Fitting a nanobody to a CdiI immunity protein

This site poses a mixed chemical problem: aromatic and aliphatic side chains lie among acidic ones on a largely helical surface, so a binder must cover greasy patches without stranding nearby charges. The target is a CdiI immunity protein domain-containing protein from Cupriavidus, and the binder is a nanobody.

Target sequence: MSKTRYPDLWQLLGAYFNQDFDLFGNSIEDLTDLYIFESDGATRRRVLRDIETFRSKHAGDFEEAYRREFREEIDWGISHEAFLGKVERLIHDSL

Starting nanobody: QVQLQESGGGLVQAGGSLKLSCTASGLTISTNILGWFRQIARKKREFVASILPNRGTTNYLDSVKGRFIISRDDAKNTLYLQMNSLKPEDTAVYYCAALVLRSVGGSIEKEIYWGQGTQVTVSS

All structures here are modelled, and every effect on binding is a prediction drawn from them, not a measurement. Numbering runs sequentially along each chain rather than following an antibody scheme. Substitutions are always in the binder, and each trial is compared with the current lead, initially the starting nanobody.

Trial 1. N59 in CDR2 rests on target G25 and hydrogen-bonds to target N26 and D30. In CDR3, I108 touches target A15, and I112 target D20 and F24. Does combining N59→Q, I108→L and I112→H make the nanobody bind more or less avidly?

Result: Far less avidly, by prediction. No reliable bound structure emerges, so the loss cannot be traced to one substitution.

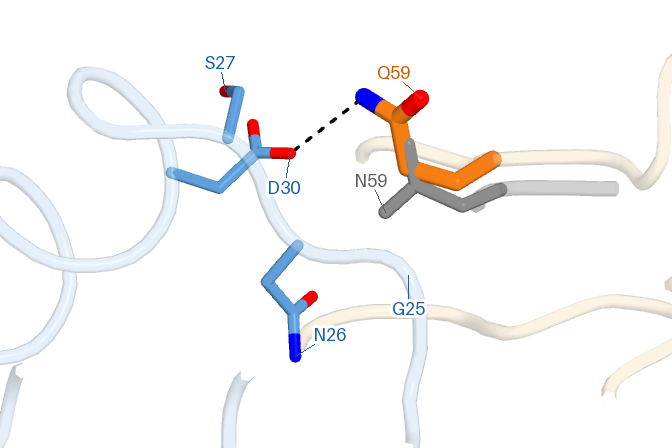
N59→Q beside target G25, N26, S27 and D30, with the old side chain gray, the new one orange and target residues blue. Each close-up shows one of several predicted models, with close polar atoms joined by dashes; the text counts only contacts that most of the models share.

Trial 2. A97 in CDR3 lies against target F24. Would A97→F be an upgrade for binding?

Result: No, a large predicted downgrade. The model finds no convincing placement for the binder. The small alanine probably leaves room for target F24 that a second ring would take away.

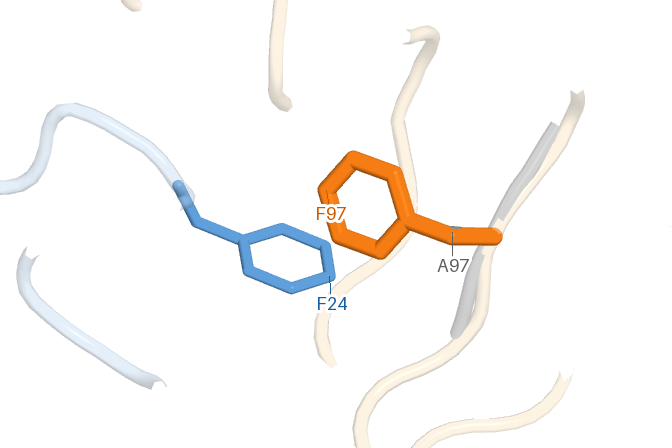
A97→F near target F24, with the variant overlaid on the earlier design's pose.

Trial 3. Binder L34 in CDR1 grazes target F24. N54 in CDR2 hydrogen-bonds to target D33 and touches target L34 and F37, while L101 in CDR3 meets target Y16 and F21. Do L34→S, N54→L and L101→F push affinity up or down?

Result: Neither direction, the prediction suggests, and the lead stands. S34 still grazes target F24, L54 keeps only target F37, and F101 trades target Y16 for L34 and E38. Gains and losses may cancel.

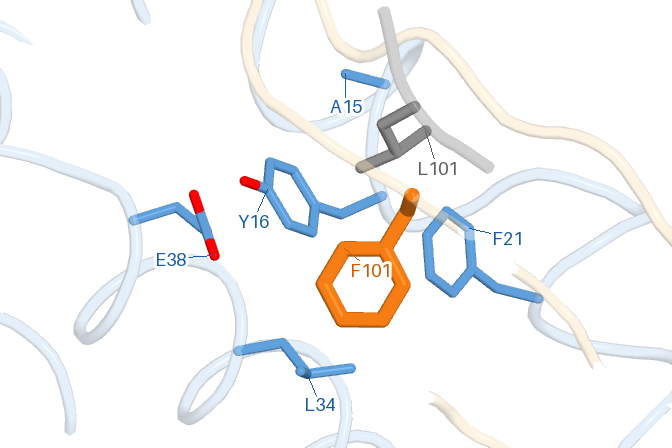
L101→F among target A15, Y16, F21, L34 and E38.

Trial 4. L101 sits on target Y16 and F21, and I108 on target A15. With L101→M and I108→L, does the binder retain less affinity?

Result: No, it is predicted to hold more, and this becomes the current lead. M101 adds target A15 to its partners, while L108 stays on A15. The pair may fit this nonpolar patch more closely, though neither can be credited alone.

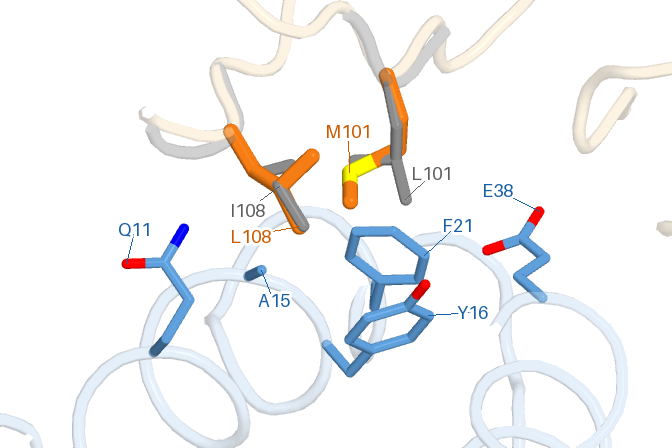
L101→M and I108→L with target Q11, A15, Y16, F21 and E38.

Trial 5. K110 in CDR3 lies along target N18 and D20. Should K110→S count as a gain-of-binding variant?

Result: Yes, it gains predicted binding and is carried forward. S110 hydrogen-bonds to both residues, although binder N59 loses its bond to target N26. A short hydroxyl seems to suit this polar spot better than lysine, which formed no salt bridge despite the nearby acid.

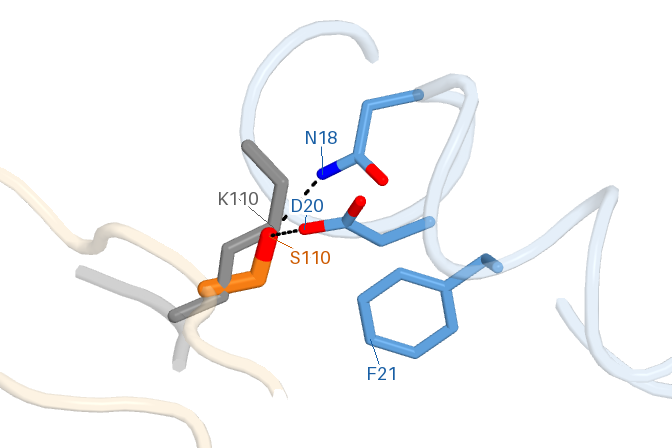
K110→S beside target N18, D20 and F21.

Trial 6. R55 in CDR2 packs against target D33 and forms a salt bridge with it, and S110 bonds to target N18 and D20. How do R55→K and S110→K change binding?

Result: They erode predicted binding. K55 keeps the salt bridge but not the packing, K110 only brushes the target, and binder N54 loses its bond to target D33. Undoing the serine substitution could explain the decline, leaving the cost of K55 uncertain.

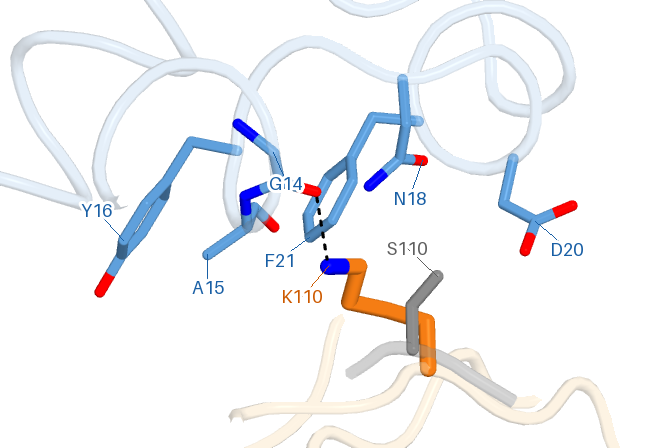
S110→K near target G14, A15, Y16, N18, D20 and F21.

Trial 7. I33 in CDR1 contacts target F21, F24 and L34, M101 covers target A15, Y16 and F21, and S103 in CDR3 has no lasting partner. Does a variant with I33→V, M101→L and S103→R bind more or less avidly?

Result: More avidly, by prediction, and all three enter the current lead. V33 keeps only target F24, L101 matches methionine's contacts, and R103 stays unengaged. Framework W114 now meets target L23, but the contacts do not clearly explain the gain.

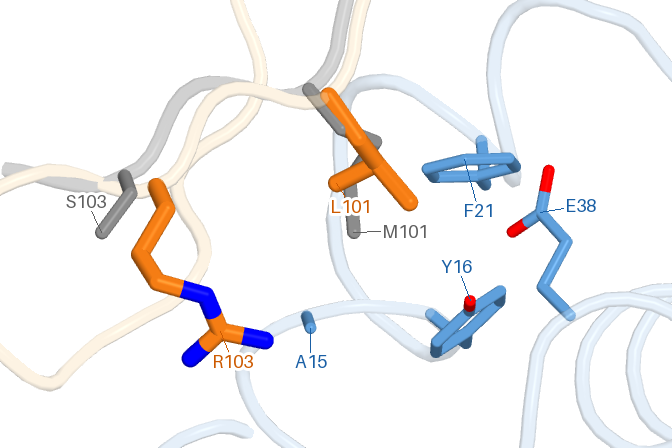
M101→L and S103→R, shown with target A15, Y16, F21 and E38.

Trial 8. L52 in CDR2 rests on target D30, and L99 in CDR3 on target D20, F21 and F24. Would swapping in L52→T and L99→F be an upgrade?

Result: No, a large computed downgrade. T52 merely skims target N26. F99 keeps leucine's partners, but binder L101 leaves target F21 and S110 loses both hydrogen bonds, suggesting that the ring displaces its neighbors.

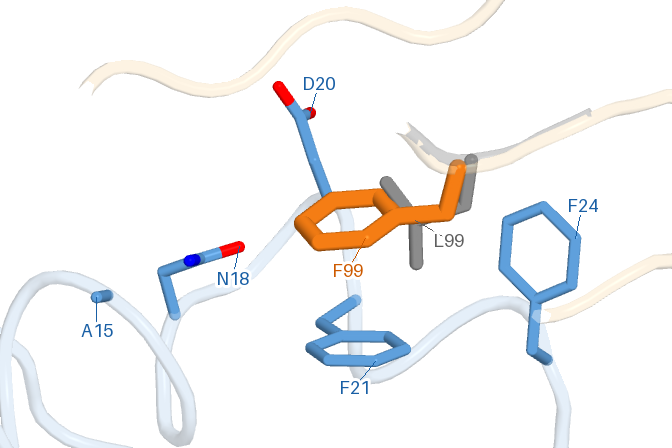
L99→F among target A15, N18, D20, F21 and F24.

Trial 9. P53 in CDR2 touches target L34, L99 target D20, F21 and F24, and L108 target A15. Do P53→F, L99→F and L108→T move affinity up or down?

Result: Sharply down, the model predicts. F53 adds target F37 and E38, F99 adds target N18, and T108 gains a backbone hydrogen bond with target Q11. Yet binder L101 again loses target F21, and S110 loses target D20. Crowding by F99 is plausible but not isolated.

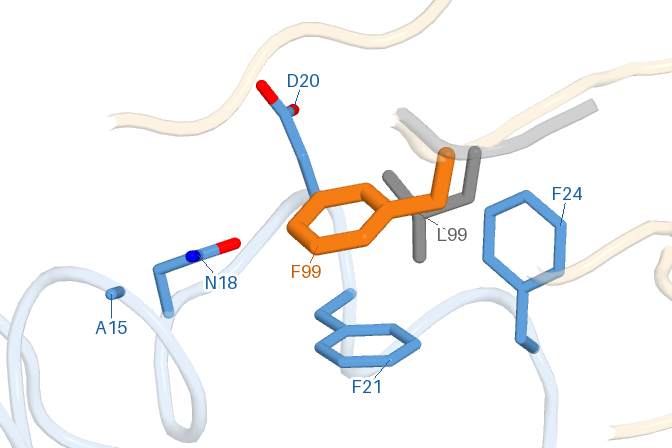
L99→F with target A15, N18, D20, F21 and F24.

Trial 10. T31 and N32 in CDR1 have no consistent target contact, while N54 bonds to target D33 and touches target L34 and F37. Do T31→I, N32→K and N54→F leave the binder with less affinity?

Result: No, it holds more predicted affinity and becomes the current lead. I31 remains free, K32 lies on target F21 and forms a salt bridge with target E38, and F54 covers target D33, L34 and F37. Charge pairing and aromatic packing may together outweigh the lost hydrogen bond and some lost packing nearby.

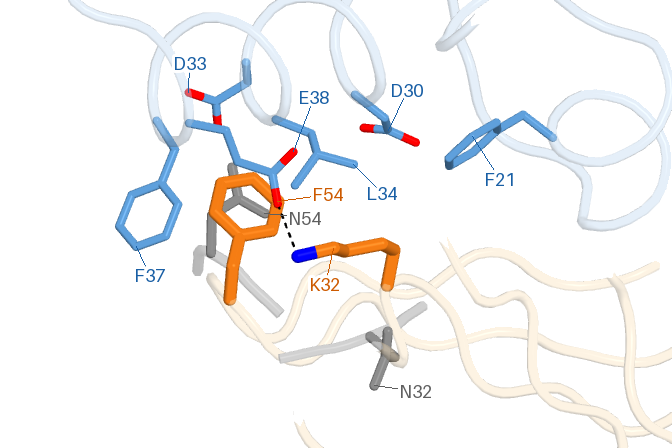
N54→F and N32→K with target F21, D30, D33, L34, F37 and E38.

Trial 11. A97 and L99 both contact target F24, and L99 also meets target D20 and F21. Is A97→M with L99→F a gain-of-binding variant?

Result: No, it loses heavily in predicted binding, and no dependable complex is found. Extra bulk around target F24 is a likely cause, as with A97→F.

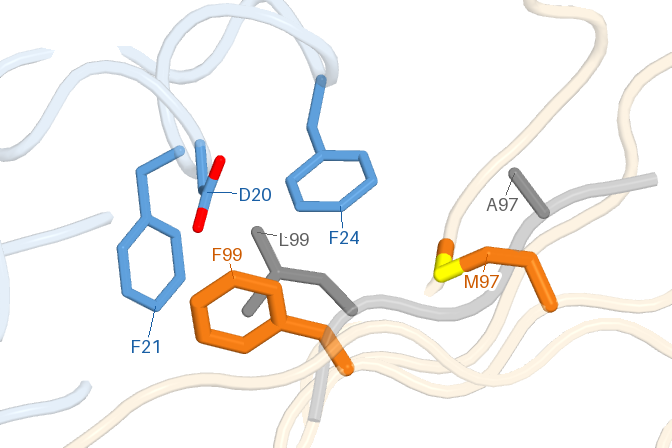
L99→F and A97→M near target D20, F21 and F24.

Trial 12. T57 in CDR2 hardly reaches target D30. What does T57→N do to binding?

Result: It leaves predicted binding about as is, and is not kept. N57 packs against and hydrogen-bonds to target D30, while binder R55 loses its packing on target D33. The new bond may only replace one with water.

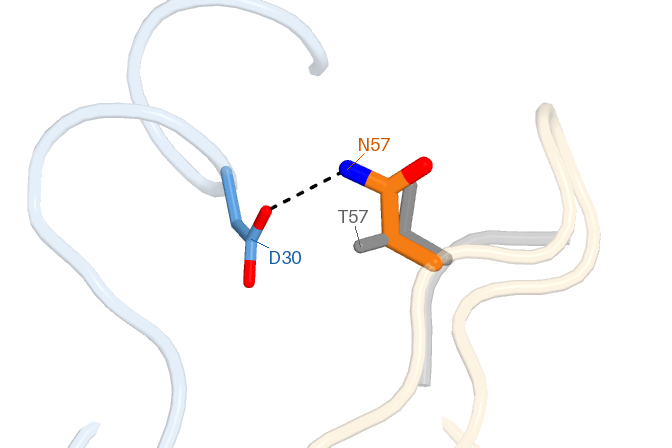
T57→N beside target D30.

Trial 13. K32 engages target F21 and E38, and L108 now covers target A15 and Y16. With K32→R and L108→A, does the nanobody bind more or less avidly?

Result: Less avidly, by prediction. R32 finds no stable partner despite keeping the charge, and A108 only grazes target Q11 and A15. Losing the salt bridge, the nonpolar cover or both could be responsible.

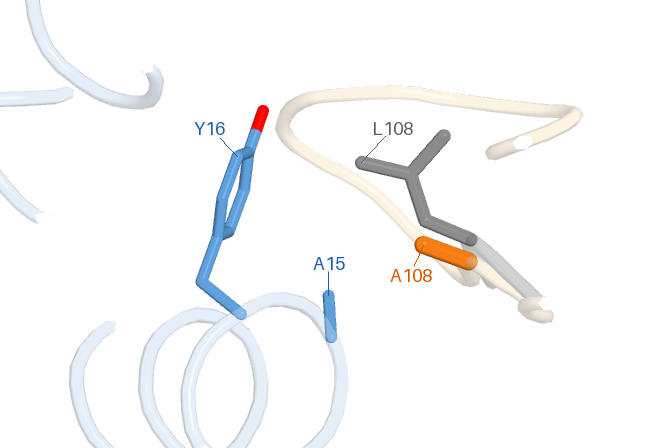
L108→A near target A15 and Y16.

Trial 14. K32 pairs with target E38 and shares target F21 with L101, which also touches target Y16. Would K32→F and L101→W be an upgrade?

Result: No, a steep predicted downgrade. F32 is disengaged, while W101 leaves target Y16, reaches target L34 and hydrogen-bonds to target E38. That bond may be a poor replacement for the salt bridge, and binder V33, F54 and S110 each lose a contact.

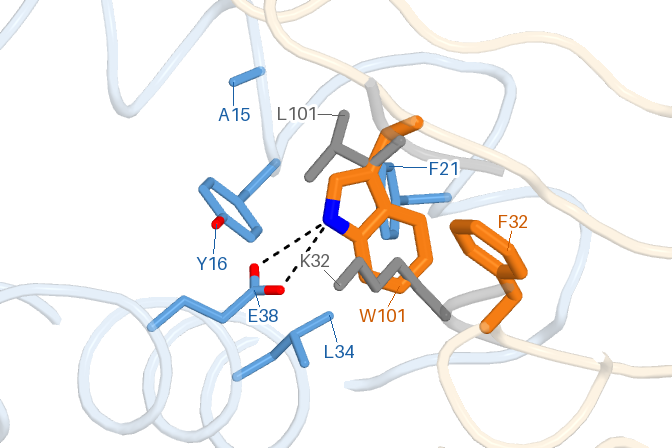
L101→W and K32→F with target A15, Y16, F21, L34 and E38.

Trial 15. S110 hydrogen-bonds to target N18 and D20. Does S110→W push affinity up or down?

Result: Far down, in the model. W110 abandons both partners for target A15, Y16, F21 and L34, and binder K32 loses target F21 and E38. The large ring appears to intrude on a patch that other binder residues already serve.

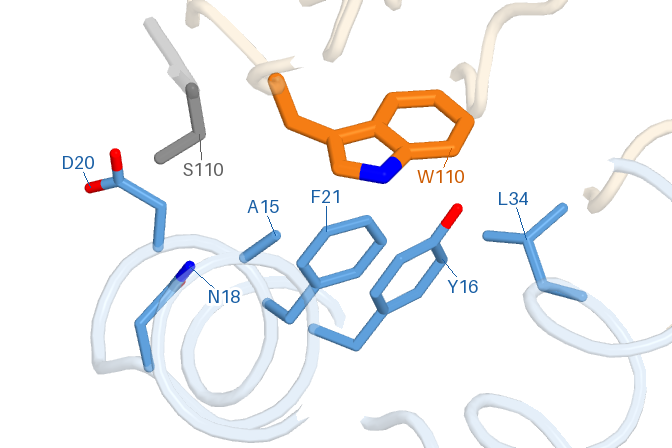
S110→W among target A15, Y16, N18, D20, F21 and L34.

Trial 16. In CDR3, S107 skims target Q11 and E111 skims target D20. Does the S107→N, E111→R variant retain less affinity?

Result: No, it is expected to retain about the same, and the lead is unchanged. N107 brushes target M1 and Q11, and R111 scarcely meets target D20. Both seem too peripheral to matter much, even with the charge reversed.

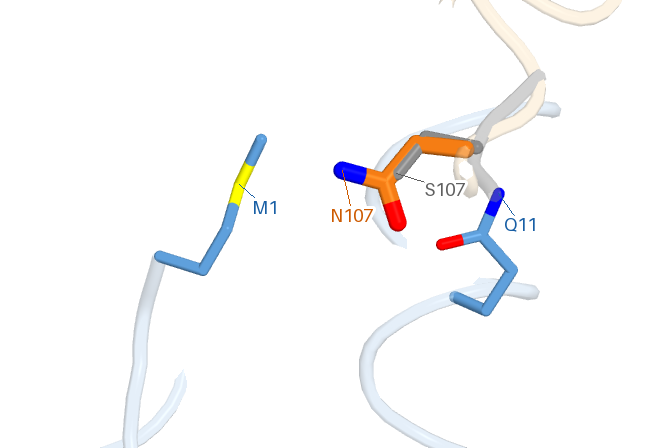
S107→N near target M1 and Q11.

Trial 17. V33 and L99 both lie against target F21 and F24, and L99 also touches target D20. Do V33→L and L99→D make a gain-of-binding variant?

Result: No, predicted binding falls greatly. L33 trades target F21 for L34, D99 keeps only target F24, and binder K32 shifts away from its salt bridge. A carboxylate beside aromatic rings and acidic target D20 is probably unfavorable, though L33 may contribute.

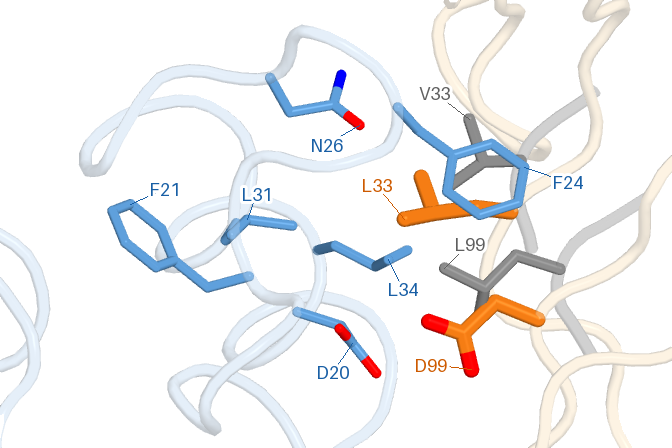
V33→L and L99→D with target D20, F21, F24, N26, L31 and L34.

The best design is the lead from trial 10, predicted to bind far better than the start, with a confidently modelled interface. It carries T31→I, N32→K, I33→V, N54→F, S103→R, I108→L and K110→S.

Final nanobody: QVQLQESGGGLVQAGGSLKLSCTASGLTISIKVLGWFRQIARKKREFVASILPFRGTTNYLDSVKGRFIISRDDAKNTLYLQMNSLKPEDTAVYYCAALVLRRVGGSLESEIYWGQGTQVTVSS

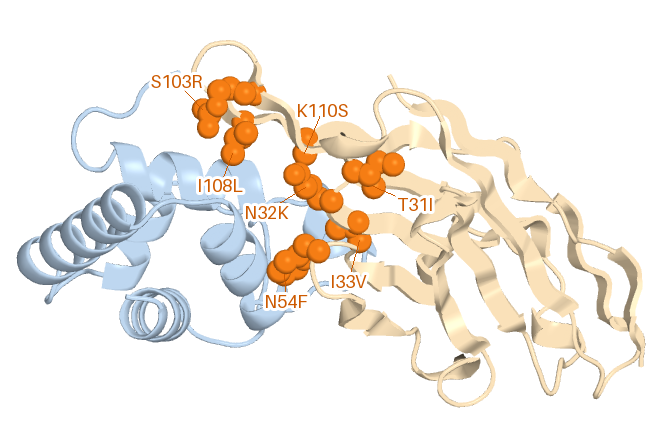
The final complex, with the target pale blue, the binder pale orange and side chains that differ from the start as orange spheres.

What does this target want from a binder? The predictions favor a close nonpolar fit around target F21 and F24, built from a small A97 and aliphatic V33, L99 and I112. Binder F37, F47 and S50 also surround target F24, with S50 bonding to its backbone, and W114 meets target L23. Medium-sized aliphatic side chains at binder 101 and 108 suit the patch at target A15 and Y16.

Around that core, the favored design pairs short S110 with target N18 and D20, K32 with target E38, R55 with target D33 and N59 with target D30, and lays F54 over target L34 and F37. Of these, only the serine's predicted benefit was isolated.

The predictions argue against bulk at binder 97 or 110 and, less directly, against a ring or an acid at 99 or replacing K32. They give little reason to chase new contacts at the rim, or to accept any that displace established ones.